# Designing a nanobody against a Paenibacillus MarR family regulator

The target is a MarR family winged helix-turn-helix transcriptional regulator from an unclassified Paenibacillus.

Target sequence: MAKEMGQVFSSSVKTSCTKLEILCHIHSRTEMNQLELQTLLGVDAAAVTRHLRDLKEQQLIFSRKNENDKRNIIVALTPQGESELTELTRRKELFLDKMTRDFSDEELKVMTSFIARISSNLK

Starting nanobody, numbered sequentially along the chain: QVQLQESGGGLVQAGGSLRLSCAASGNTYSIVTMGWYRQAPGKEREFVAGILRDGDTGYADSVKGRFTISRDNAKNTVYLQMNSLKPEDTAVYYCAVVNRPRPNTFESNAYWGQGTQVTVSS

All structures and binding changes here are computed predictions, and none has been confirmed by measurement.

## Step 1: V98T

If V98T is made, binding is predicted to be far poorer. In CDR3, Val98 rests against the target's Pro79 and Glu82, while the threonine variant cannot be placed reliably. The two side chains are similar in size, so the likely problem is a hydroxyl where a nonpolar methyl suited the site. The starting design remains the incumbent.

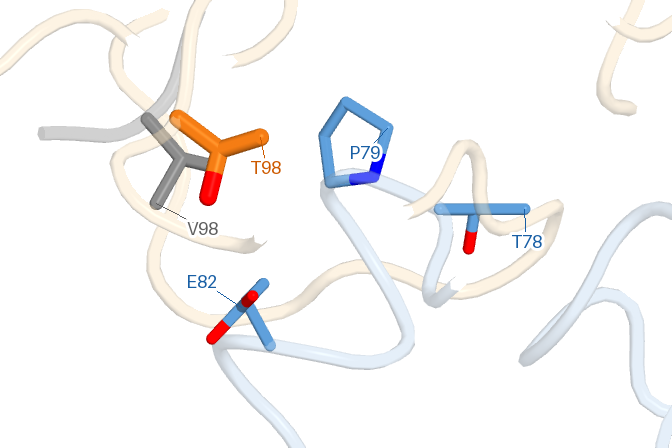
V98T laid onto the earlier pose near target Thr78, Pro79 and Glu82, with the old side chain gray, the new one orange and target residues blue. Here and below, any dashes link polar atoms that lie close in one sampled model; a bond that most other predictions lack is treated as absent in the text.

## Step 2: G35R

The predicted binding outlook for G35R is strongly negative. Gly35 in CDR1 only grazes the target's Pro79, and arginine leaves no dependable binding geometry. Glycine probably allows a close approach that a long, charged side chain obstructs.

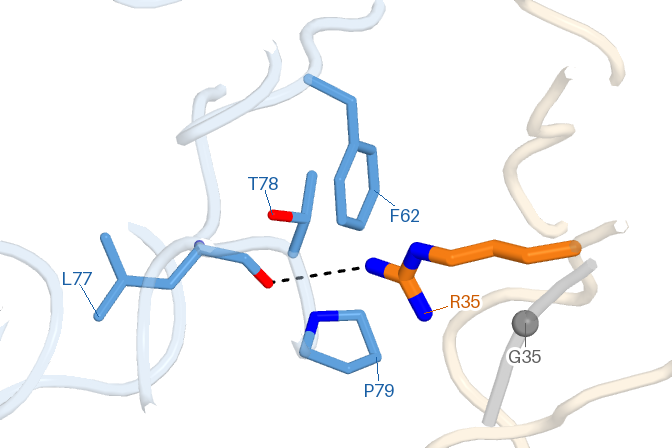
G35R with target Phe62, Leu77, Thr78 and Pro79.

## Step 3: T33W

For the binder carrying T33W, predicted association is heavily disfavored relative to the incumbent. Thr33 in CDR1 lies against the target's Pro79, and with tryptophan the complex becomes uncertain. Aromatic rings often stack well on proline, but this one may simply lack room.

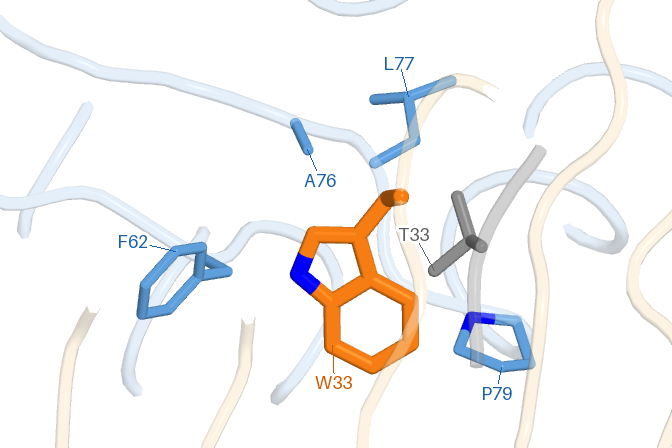
T33W with target Phe62, Ala76, Leu77 and Pro79.

## Step 4: D56R

The model suggests that D56R leaves affinity higher than before. Asp56 in CDR2 forms a salt bridge with the target's Arg64 but sits near the similarly charged Glu31. Arginine reverses the arrangement, pairing with Glu31 and lying against Arg64 despite their shared charge. Satisfying Glu31 appears to be the better trade, perhaps because the binder's Asp54 adds negative charge nearby. This variant becomes the incumbent.

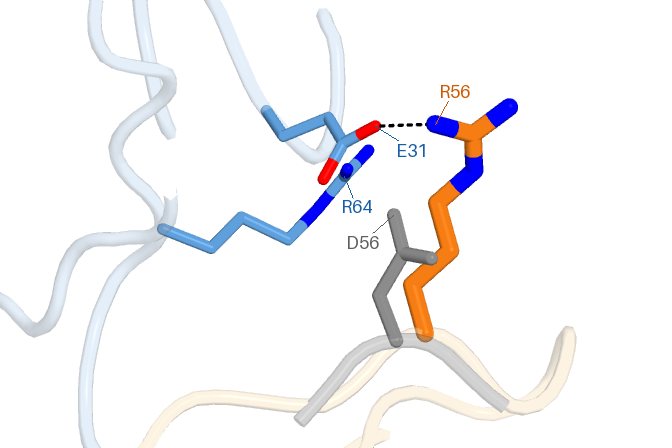
D56R with target Glu31 and Arg64.

## Step 5: T57S and F106L

If T57S and F106L are made together, binding is expected to be better. In CDR2, serine at 57 skims the target's Phe62 and Arg64 just as threonine does. In CDR3, Phe106 lies against the target's Cys24 and His27, whereas leucine meets Ser28 and hydrogen-bonds to His27 through its backbone. The smaller residue may let the loop settle differently, but neither replacement is tested alone, so the credit cannot be assigned. Both are carried forward.

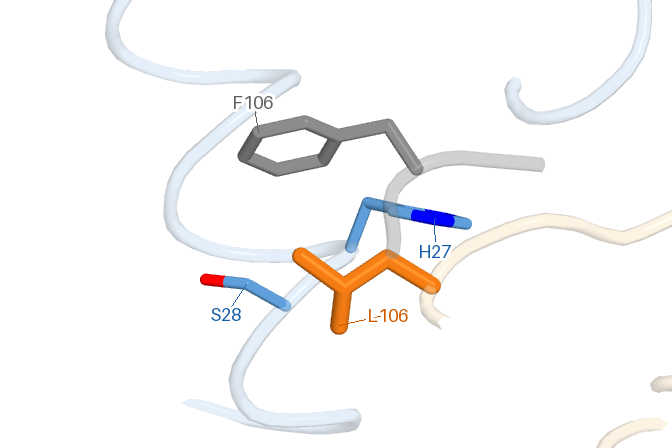
F106L with target His27 and Ser28, the old binder laid onto the new pose.

## Step 6: R56Y

The predicted binding outlook for R56Y is negative. In this incumbent's model, Arg56 lies against the target's Arg64 without a steady salt bridge to Glu31. Tyrosine keeps the Arg64 contact and adds Phe62, but the binder's Phe47 loses its backbone hydrogen bond to target Gln59, and its Leu52 loses touch with target Glu31. The ring may shift the binder at a cost to these neighbors, so Arg56 stays.

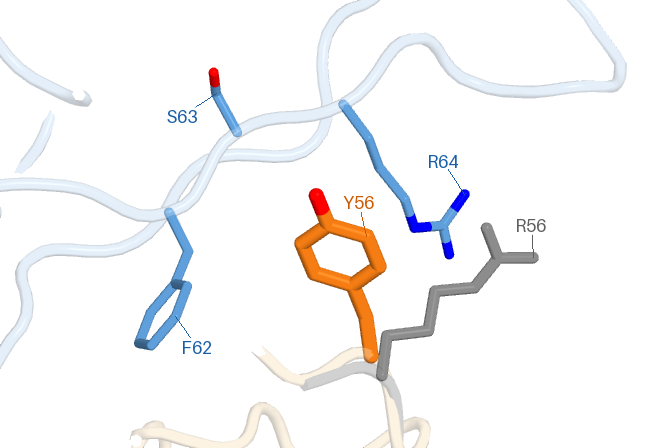
R56Y with target Phe62, Ser63 and Arg64, the old binder laid onto the new pose.

## Step 7: Y59S

For the binder carrying Y59S, predicted association is on par with the incumbent. Either residue at this CDR2 position only brushes the target's Ser63, so the ring seems to contribute little. With no gain, Tyr59 is retained.

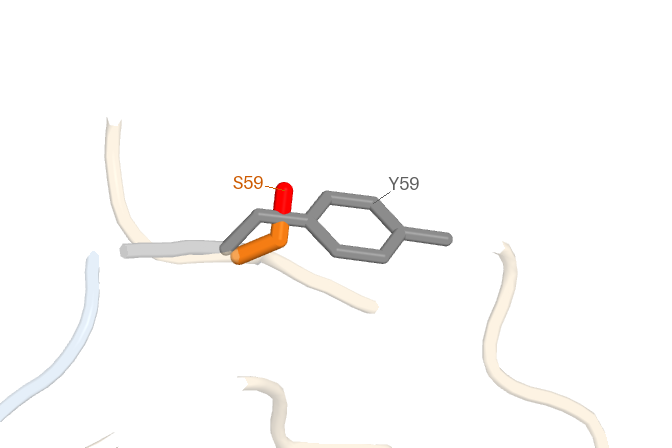
Y59S, with no target residue close enough to be drawn.

## Step 8: D54K

The model suggests that D54K raises affinity. Asp54 in CDR2 holds a negative charge near the target's Glu31. Lysine makes no lasting contact of its own, although the binder's Leu52 now also reaches target Thr30. Relief of repulsion is a plausible explanation, since a replacement can help without forming a new bond. Lys54 joins the incumbent.

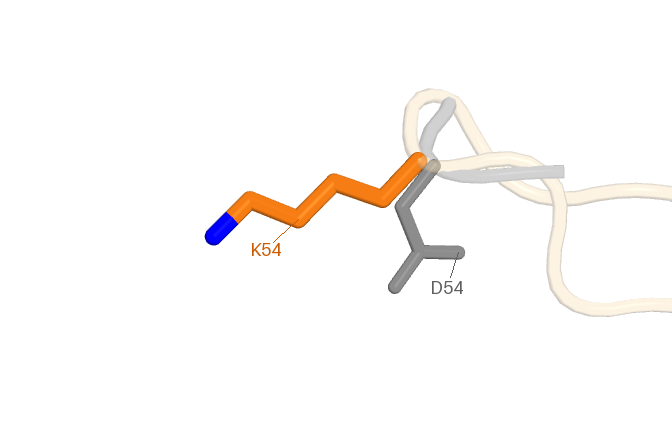
D54K, with no target residue close enough to be drawn.

## Step 9: G50D and L52I

If G50D and L52I are made together, predicted binding is far poorer. In CDR2, Gly50 lightly touches the target's Phe62, while Leu52 nestles against Thr30, Glu31, Phe62 and Ala76. The variant has no trustworthy placement. Aspartate may bury a charge, or isoleucine's earlier branch may spoil the fit, and this step cannot separate the two. Neither is kept.

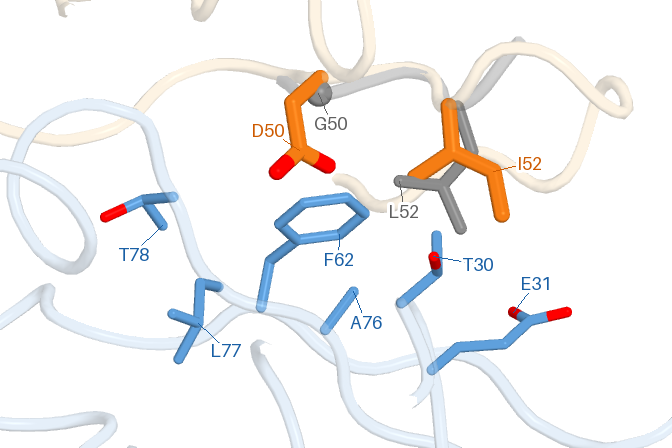
G50D and L52I laid onto the earlier pose near target Thr30, Glu31, Phe62, Ala76, Leu77 and Thr78.

## Step 10: G50Y

The predicted binding outlook for G50Y is strongly negative. Tyrosine replaces glycine's slight contact with the target's Phe62, and the model cannot settle on a complex. The space probably has no room for a ring, and crowding could also have affected Asp50 in the previous step.

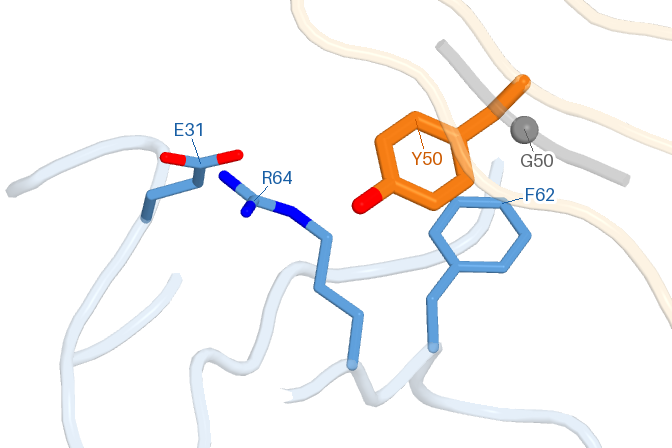
G50Y with target Glu31, Phe62 and Arg64.

## Step 11: G58R

For the binder carrying G58R, predicted association is strongly disfavored. Gly58 in CDR2 just reaches Phe62 and Ser63 on a target strand, and arginine yields no convincing arrangement. A faint contact need not mean spare room, as glycine may be what lets the surfaces meet.

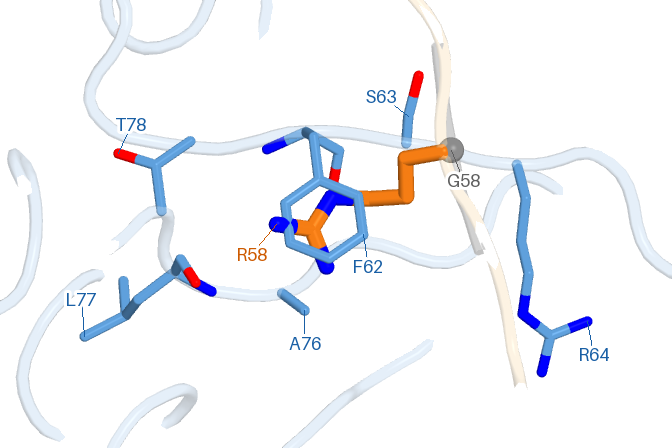
G58R laid onto the earlier pose near target Phe62, Ser63, Arg64, Ala76, Leu77 and Thr78.

## Step 12: R100K

The model suggests that R100K leaves affinity about where it was. Arg100 in CDR3 hydrogen-bonds to the backbone of the target's His27, while lysine finds no consistent partner. That bond therefore seems dispensable, at least with the positive charge preserved. The incumbent keeps Arg100.

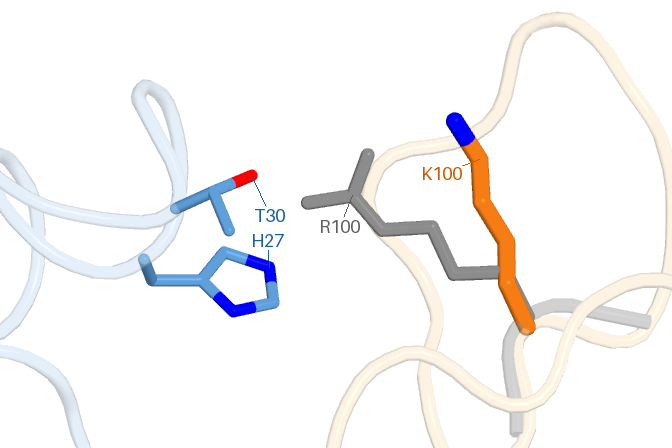
R100K with target His27 and Thr30.

## Step 13: L106S

If L106S is made, binding is expected to be comparable. Serine gives up leucine's contact with the target's Ser28 but preserves the hydrogen bond from the binder's backbone to His27. The main chain may thus matter more here than a hydrophobic side chain. Leu106 stays.

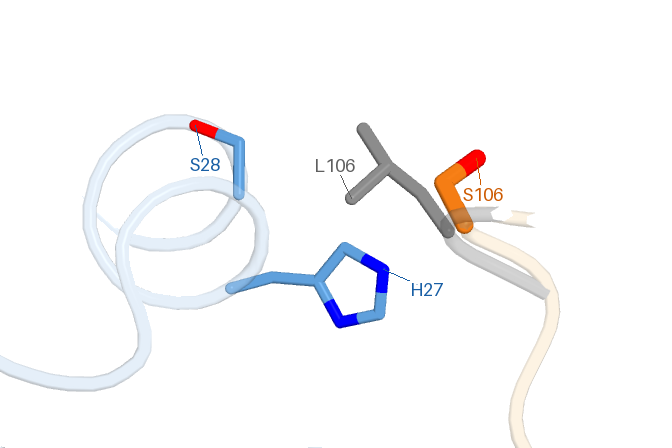
L106S with target His27 and Ser28.

## Step 14: R56Y and G58Y

The predicted binding outlook for R56Y with G58Y is strongly negative. In the incumbent, Arg56 pairs with the target's Glu31 and lies along Arg64, while Gly58 skims Phe62 and Ser63. With both tyrosines, the binder's position is unresolved. R56Y alone carries a milder penalty in an earlier design, which suggests added harm from bulk at 58, though G58Y is not tested separately.

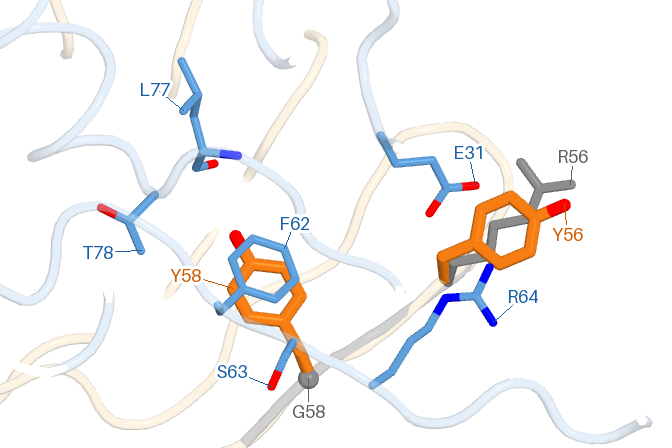
R56Y and G58Y laid onto the earlier pose near target Glu31, Phe62, Ser63, Arg64, Leu77 and Thr78.

## Step 15: G58K

For the binder carrying G58K, predicted association falls far below the incumbent's. Lysine, in place of the glycine beside the target's Phe62 and Ser63, again gives no reliable complex. Since charged and aromatic variants fare alike, crowding or a backbone need for glycine explains the pattern better than charge alone.

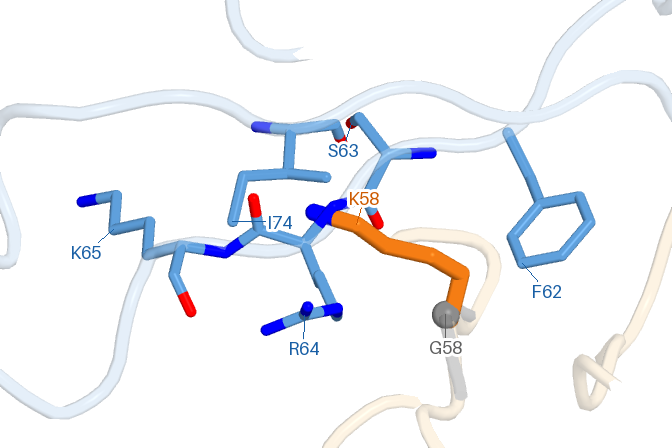
G58K laid onto the earlier pose near target Phe62, Ser63, Arg64, Lys65 and Ile74.

## Step 16: I51D and A96G

The model suggests that I51D with A96G leaves affinity much lower than before. Position 51 in CDR2 grazes the target's Phe62 with either residue. In CDR3, Ala96 sits against the target's Pro79, a contact that fades with glycine. The binder's Tyr37 gains a hydrogen bond to the backbone of target Gln59, evidently too little to compensate. The lost methyl may matter, or aspartate may unsettle the nanobody's core, but their effects cannot be separated. Neither is kept.

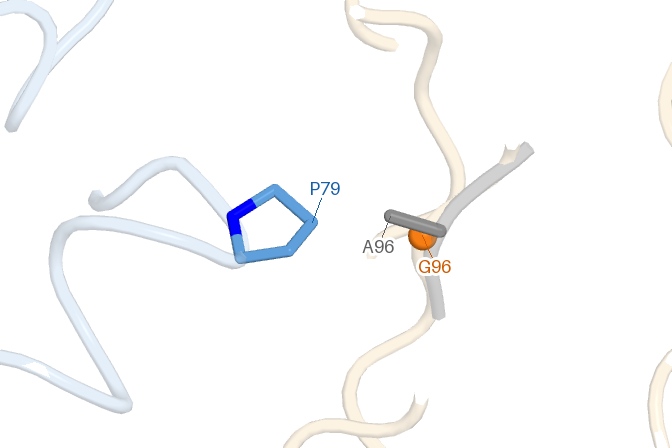
A96G with target Pro79.

## The final design

The best design carries D54K, D56R, T57S and F106L. It is predicted to bind far better than the starting nanobody, with moderate confidence in the modelled interface.

Final sequence: QVQLQESGGGLVQAGGSLRLSCAASGNTYSIVTMGWYRQAPGKEREFVAGILRKGRSGYADSVKGRFTISRDNAKNTVYLQMNSLKPEDTAVYYCAVVNRPRPNTLESNAYWGQGTQVTVSS

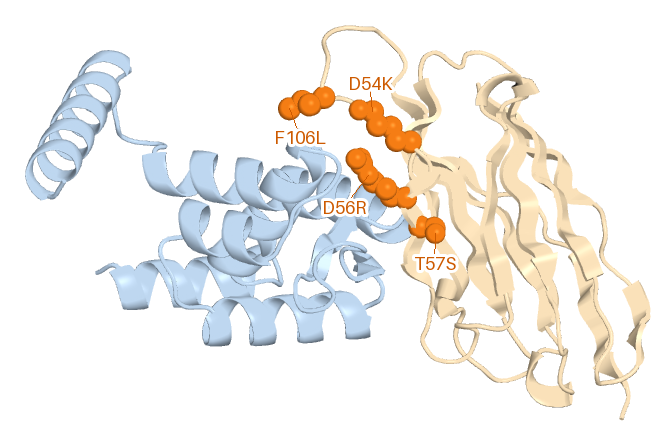
The whole final complex, with the target pale blue, the binder pale orange and side chains that differ from the start as orange spheres.

## What this target wants from a binder

The predictions favor compact side chains around the target's Pro79, supplied by the binder's Thr33, Ala96 and nonpolar Val98. Beside them, the binder's aromatic Tyr37 engages target Thr78, Pro79 and Gln80, and its Phe47 covers Gln59, Phe62 and Thr78, although neither is varied here. Its aliphatic Leu52 fills the patch around target Phe62 and Ala76.

Near the target's Glu31, the predictions favor arginine at binder position 56 and lysine at 54 over aspartates. Binder positions 59, 100 and 106 look more tolerant, with leucine or serine at 106 keeping the backbone bond to target His27.

The changes to avoid, on these predictions, are large side chains at the binder's Gly35, Gly50, Gly58 and Thr33, threonine at 98 and tyrosine at 56. The pairs G50D with L52I and I51D with A96G are also strongly disfavored.